# Side-chain replacements in a minibinder against SigV

The target is RNA polymerase sigma factor SigV from Planctomycetaceae.

Target sequence: MDSQTLGELIDEYAQPLELYARQWSDDAADLVQTAFLKLLEEPTFPSNVKPWLYRVVRNLAFSSLRSTVRRRNREMRHFEQSENWFEHGVDSELDGEKATTVLLELDSRTREVIVAHLWGTLTFEEIAELTHSSSSTVHRRYQNGIQQLRKKLGLSCPTTE

Starting binder: PLSEEEKLEIIEEKIKESGKPPTPEVIAEAMRELAREYGVESYANITDEEAWILYILLKHLLQ

This is the structural model for those sequences.
Amino acid sequence: MDSQTLGELIDEYAQPLELYARQWSDDAADLVQTAFLKLLEEPTFPSNVKPWLYRVVRNLAFSSLRSTVRRRNREMRHFEQSENWFEHGVDSELDGEKATTVLLELDSRTREVIVAHLWGTLTFEEIAELTHSSSSTVHRRYQNGIQQLRKKLGLSCPTTE
Amino acid sequence: PLSEEEKLEIIEEKIKESGKPPTPEVIAEAMRELAREYGVESYANITDEEAWILYILLKHLLQ
Repeated sequence: MDSQTLGELIDEYAQPLELYARQWSDDAADLVQTAFLKLLEEPTFPSNVKPWLYRVVRNLAFSSLRSTVRRRNREMRHFEQSENWFEHGVDSELDGEKATTVLLELDSRTREVIVAHLWGTLTFEEIAELTHSSSSTVHRRYQNGIQQLRKKLGLSCPTTE
Repeated sequence: PLSEEEKLEIIEEKIKESGKPPTPEVIAEAMRELAREYGVESYANITDEEAWILYILLKHLLQ
């Protein structure tokens, strides 16, 4: 794979991959860089590079999450007070605060599907393979998630009287 | 190709140019205009609800 093709893939996918990985990792940008390095080392270029990149990033992010949790547990033994590293900050903007709250209220599997499909533009079949689910299960999670987001964000929409 | 940050900036500029509040319909039209002008096919047929949710997610997750 030449440098021009790599540059095009980075330009297209790096940011969506970082945003996807931020669900689990504070080092999302580094994980995404690692995924592109692994793509360069691949002996055969993947037939579907987008879902391949998402799988690699997902695996790196989950590994990073497990490592972070273990470090916090050891640090808790040495500290009298622990910090919540997974807490989303409260956005001072009303719409941003509501979006963060609604996202936290979604089941993590539903949230992953929303971000992967709506933002990452993965098909339901691609997400099903990524998450070891059926495409019908992924579609149901997406529709339920959209309905939850619409209901909760719609109740806070500027058109309230 | 446009970065996600560039897409968000263009969407917000189009909403501002419209002079309308950022309702789901206004956001969706801005995204569809971006799709037509820049070839962002994923936005071409976005629904009002999807556009609104995506816009809020973009603003939150790009921080």

All structures and binding effects here are computed, not measured.

## Mutant 1

Problem: How do Leu57Trp and His60Asp, both in binder helix 3, affect the starting baseline?

Solution: Predicted affinity decreases. Originally, Leu57 rests against target Leu103 and Trp119, while His60 hydrogen-bonds to target Thr100. The mutant cannot be placed reliably, so its contacts are unknown. Added bulk or negative charge could be responsible.

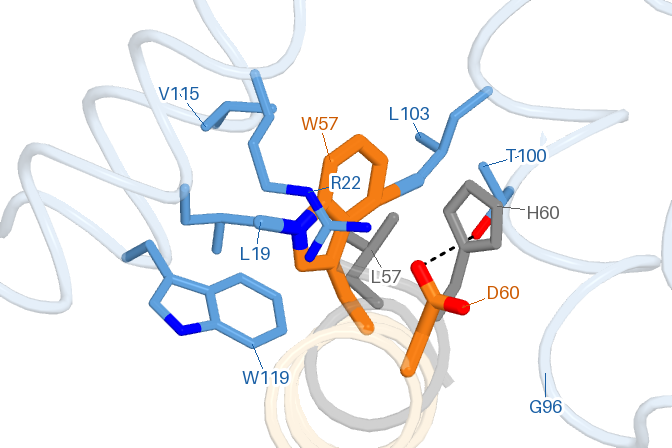
Leu57Trp and His60Asp near target Thr100, Leu103 and Trp119, with old side chains gray, new ones orange and target residues blue. The close-ups each come from a single predicted structure, whose polar contacts are dashed; the description keeps to bonds found in a majority of the models.

## Mutant 2

Problem: What follows from shortening a helix 3 side chain with Glu49Asp?

Solution: The modelled interface improves, and Asp49 joins the baseline. Both acids form a salt bridge with target Arg150. The binder shifts, so the shorter link may seat it more favorably.

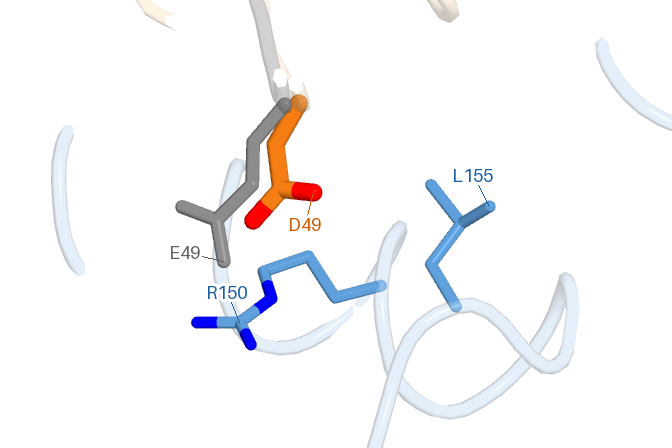
Glu49Asp beside target Arg150 and Leu155.

## Mutant 3

Problem: Does removing a charge from helix 1 with Glu4Gln matter?

Solution: The replacement is predicted to be tolerated, and the baseline stands. Although the binder shifts, either residue touches target Gln15, a contact that apparently needs no charge.

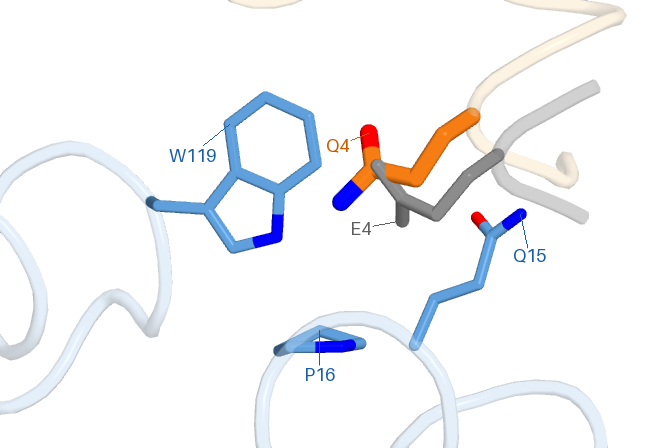
Glu4Gln near target Gln15, Pro16 and Trp119.

## Mutant 4

Problem: How does Leu61Phe, near the end of helix 3, fare?

Solution: Predicted affinity increases, and Phe61 is carried forward. The ring keeps leucine's contacts with target Leu19 and Trp119 and adds Arg22, plausibly because its broad face covers more surface. Binder Glu4 also gains contact with target Pro16, and binder Leu62 with target Trp119.

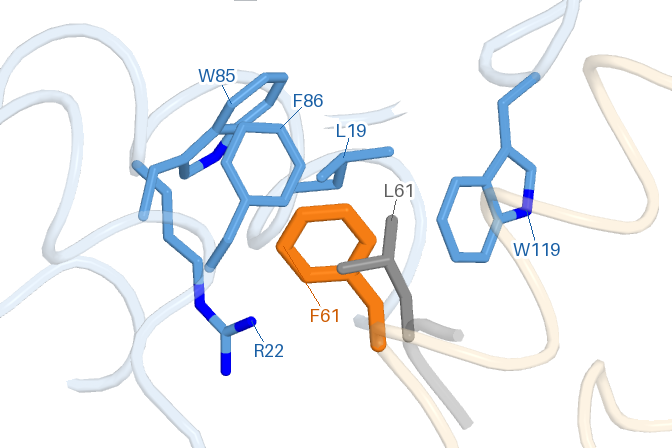
Leu61Phe among target Leu19, Arg22 and Trp119.

## Mutant 5

Problem: What happens when the loop replacement Ile46Leu accompanies the reversal Phe61Leu?

Solution: Predicted affinity hardly changes, so the baseline stays. Leu46 grazes target Leu118, whereas isoleucine had no stable partner. Leu61 trades target Arg22 for Thr100. Binder Glu4 loses target Pro16, but binder His60 gains a hydrogen bond to the backbone of target Gly96. These gains may offset losing the ring.

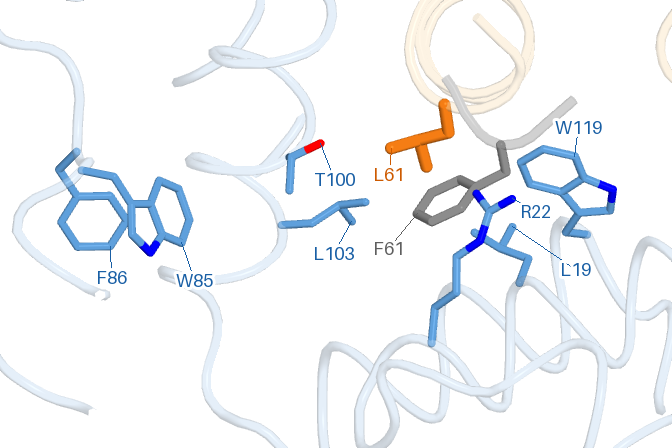
Phe61Leu near target Leu19, Arg22, Thr100 and Trp119.

## Mutant 6

Problem: What do Glu4Leu in helix 1 and Pro24Gln in helix 2 do together?

Solution: The modelled interface deteriorates sharply. Leu4 cannot make glutamate's side-chain hydrogen bond to target Trp119, though its backbone bonds to target Gln15. The binder shifts: its Leu57 gains target Ala99, but its Ile53 loses target Leu118, and its Leu54 and Leu62 lose target Trp119. Poorer hydrophobic packing may explain the drop. Neither residue at position 24 makes lasting contact, but removing proline could act indirectly.

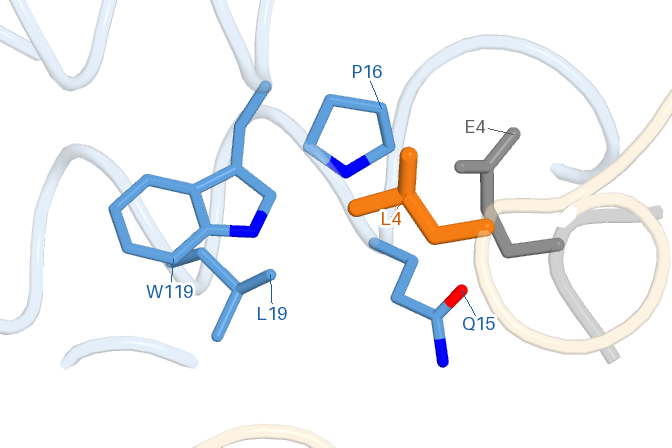
Glu4Leu beside target Gln15, Pro16 and Trp119.

## Mutant 7

Problem: How does Glu4Gln behave with Phe61 in the binder?

Solution: It comes out level in the prediction and is not adopted. Gln4 keeps target Gln15 and Pro16 but loses both packing and hydrogen bonding with Trp119, which seem dispensable in this baseline.

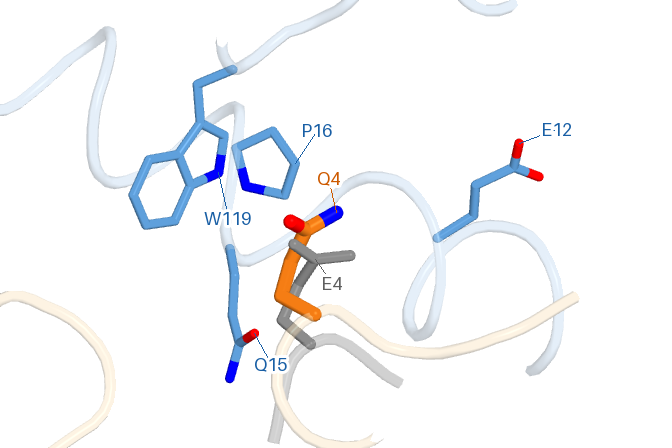
Glu4Gln with target Glu12, Gln15, Pro16 and Trp119.

## Mutant 8

Problem: What is the effect of Lys59His in helix 3?

Solution: Predicted affinity is about the same, and Lys59 stays. Neither residue engages the target consistently, which may explain the tolerance, although binder Leu57 loses target Leu103.

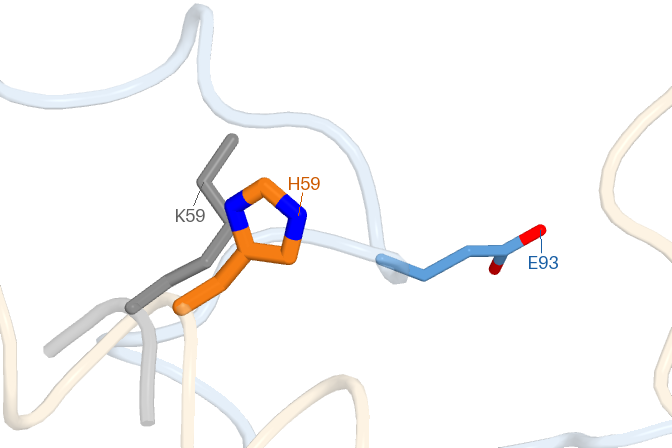
Lys59His near target Glu93.

## Mutant 9

Problem: How does helix 3 respond to two beta-branched replacements, Glu50Val and Phe61Ile?

Solution: The pair is predicted to be damaging. Glu50 lies against target Leu118 and hydrogen-bonds to target Tyr142, a bond valine's side chain cannot make. The mutant docks differently: Val50 skims target Ser92 and Gly96, while Ile61 moves to target Ile146, Leu149, Arg150 and Leu155. Either replacement could have unsettled the original arrangement.

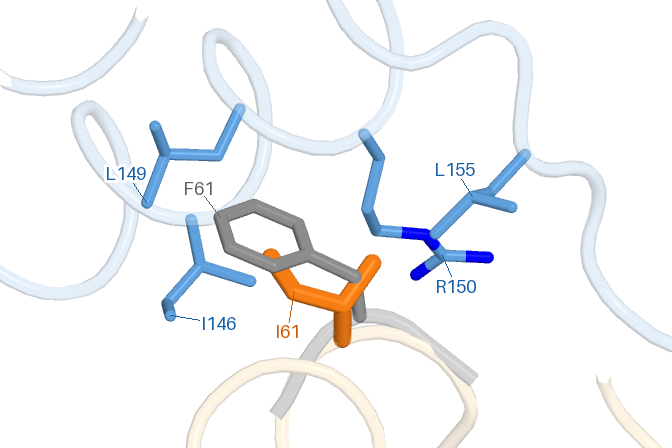
Phe61Ile near target Ile146, Leu149, Arg150 and Leu155, with the old binder overlaid on the new pose.

## Mutant 10

Problem: What results from combining Glu4Tyr in helix 1 with Glu50Asp in helix 3?

Solution: Predicted affinity decreases greatly. Tyr4 keeps glutamate's neighbors, now hydrogen-bonding to the backbone of target Trp119, and Asp50 retains target Leu118 and the bond to Tyr142. Binder Leu62 loses target Trp119, but these modest differences do not explain so large a drop.

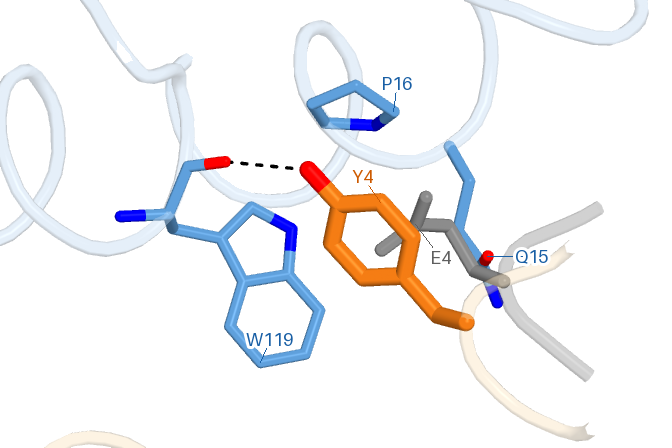
Glu4Tyr beside target Gln15, Pro16 and Trp119.

## Mutant 11

Problem: How do Trp52Tyr and Leu57Met, both in helix 3, compare with the baseline?

Solution: This mutant comes out ahead in the prediction and becomes the baseline. Tyr52 preserves tryptophan's contact with target Leu153. Where Leu57 nestles against target Leu103 and Trp119, flexible Met57 only brushes target Leu19, Leu103 and Leu118. The binder shifts, bringing its Phe61 against target Gln15 and Glu18. That may supply the gain, though neither replacement can be credited alone.

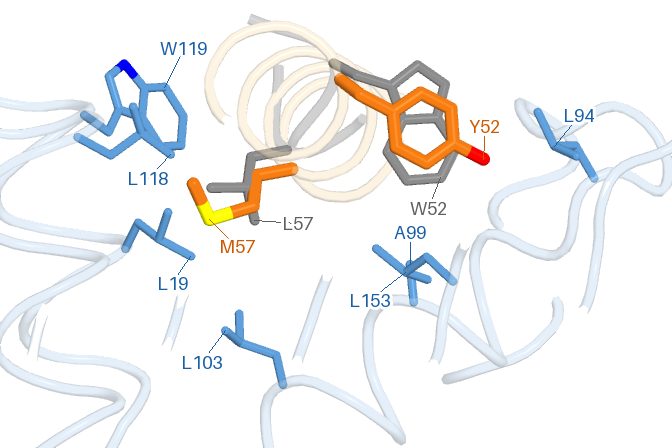
Trp52Tyr and Leu57Met among target Leu19, Leu103, Leu118 and Leu153.

## Mutant 12

Problem: What does Glu4Gln do once the binder carries Tyr52 and Met57?

Solution: The modelled interface deteriorates. Gln4 keeps only target Gln15, losing Pro16 and Trp119, and binder Phe61 loses target Gln15 and Glu18. Since losing the hydrogen bond is tolerated in mutant 7, the wider loosening is the likelier cause.

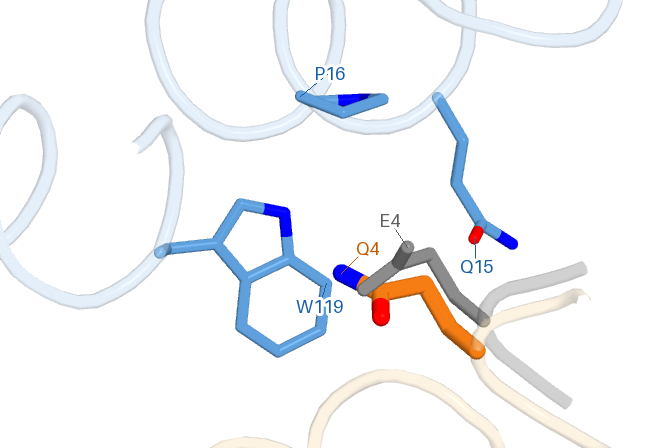
Glu4Gln near target Gln15, Pro16 and Trp119.

## Mutant 13

Problem: How do the loop replacements Ser42Asn and Gln63Leu fare?

Solution: They come out behind in the prediction. Asn42 keeps serine's contact with target Thr121, while Leu63 gives up glutamine's faint contacts with target His88 and Val90. The binder shifts and its Tyr52 reaches target Leu155, but its Phe61 loses target Gln15 and Glu18, and its Leu62 loses target Trp119. These indirect losses may account for the cost.

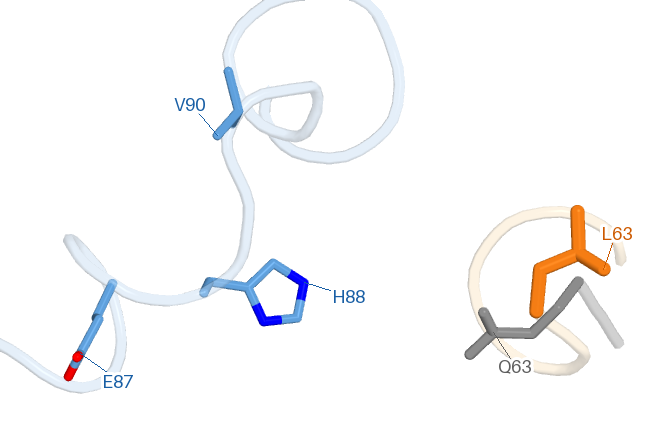
Gln63Leu near target Glu87, His88 and Val90.

## Mutant 14

Problem: What happens when Ser3Thr, in the opening loop, joins Glu4Gln?

Solution: Predicted affinity decreases. Thr3 gains a contact with target Asp11, but Gln4 holds only target Pro16, and binder Phe61 loses target Gln15, Glu18 and Arg22. Mutant 12 suggests that Glu4Gln is enough to explain the decline.

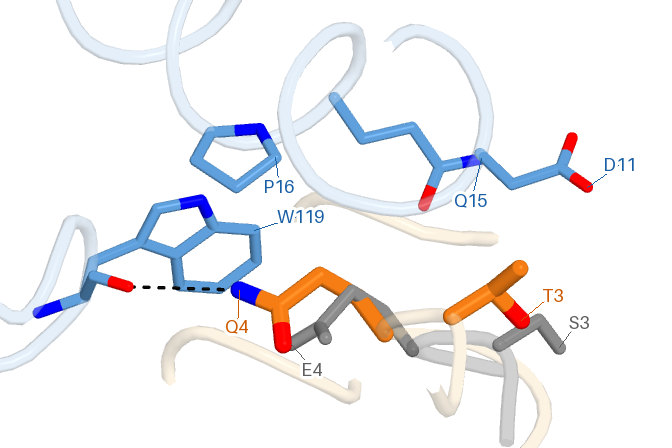
Ser3Thr and Glu4Gln with target Asp11, Gln15, Pro16 and Trp119.

## Mutant 15

Problem: Does making a loop position hydrophobic with Lys20Leu matter?

Solution: It is predicted to be tolerated, leaving the baseline in place. Position 20 lies away from the target with either side chain. Binder Tyr52 picks up target Leu155 without evident benefit.

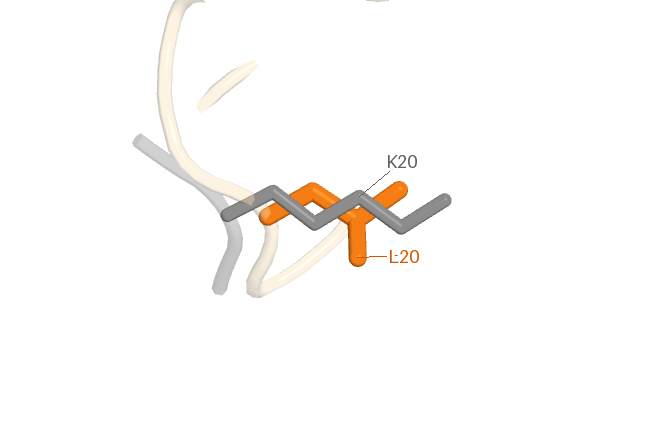
Lys20Leu, with no target residue close enough to draw.

## Mutant 16

Problem: What follows when the loop replacement Ser42Asp accompanies Phe61Leu?

Solution: The pair is predicted to be severely damaging. Asp42 adds a hydrogen bond to target Thr121, but Leu61 loses target Gln15, Glu18 and Arg22, keeping Leu19 and Trp119. Binder Glu4 and Leu62 both part from target Trp119. Given the tolerance of Leu61 in mutant 5, the ring may matter more in this baseline, or Asp42 may carry its own cost.

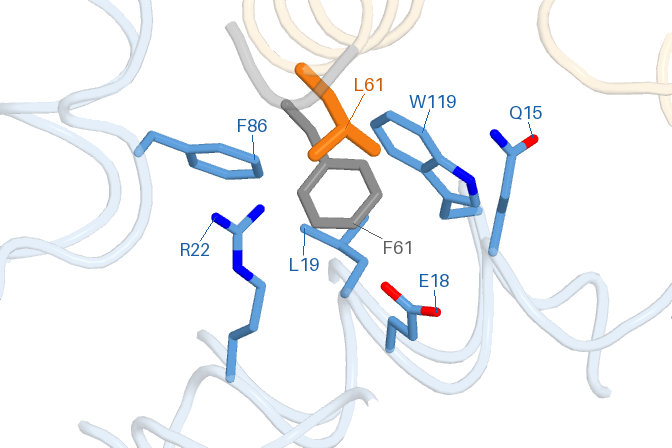
Phe61Leu among target Gln15, Glu18, Leu19, Arg22 and Trp119.

## Mutant 17

Problem: How does Leu62Tyr, at the end of helix 3, fare?

Solution: It comes out behind in the prediction. Tyr62 keeps leucine's contact with target Trp119 and adds a hydrogen bond to target Gln15, while binder Tyr52 gains target Leu155. The contacts leave the decline unexplained.

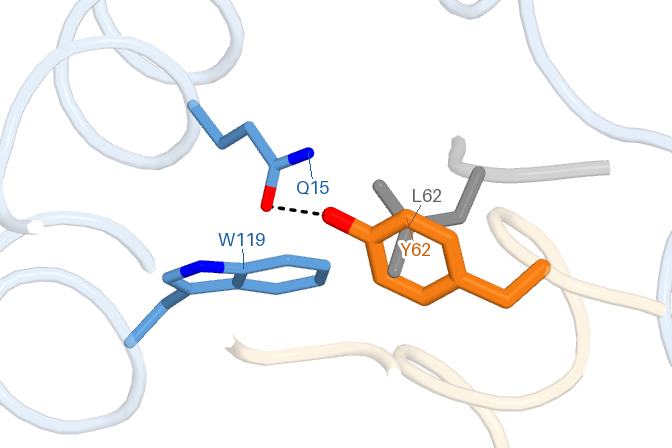
Leu62Tyr beside target Gln15 and Trp119.

## What the target wants

The best design is mutant 11, carrying Glu49Asp, Trp52Tyr, Leu57Met and Leu61Phe. It comes out far ahead of the start in the prediction, with a confidently modelled interface.

Final binder: PLSEEEKLEIIEEKIKESGKPPTPEVIAEAMRELAREYGVESYANITDDEAYILYIMLKHFLQ

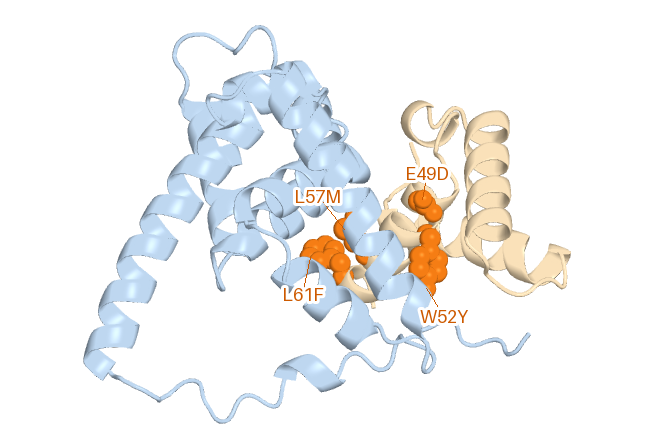
The final complex, with the target pale blue, the binder pale orange and side chains that differ from the start as orange spheres.

The predictions favor a hydrophobic face on binder helix 3. Its Ile53 meets target Leu118, Ile146 and Leu149, its Ile56 meets target Ala99, and its Leu54, Leu58 and Leu62 gather around target Trp119. Phenylalanine is preferred at binder position 61, spanning target Gln15, Glu18, Leu19, Arg22 and Trp119. The binder's aromatic Tyr52 and flexible Met57 are favored as a pair.

Among the binder's polar residues, the predictions favor a short acid at 49 for target Arg150 and glutamate at 4 for target Trp119. They also support keeping Glu50 for target Tyr142 and His60 for the backbone of target Gly96, although neither is tested alone.

They disfavor tyrosine at 62, glutamine at 4 in the final baseline, and the tested pairs containing leucine or tyrosine at 4, Asn42 or Asp42, Val50 or Asp50, or Trp57. An extra hydrogen bond does not ensure higher predicted affinity, especially when packing around target Trp119 is lost.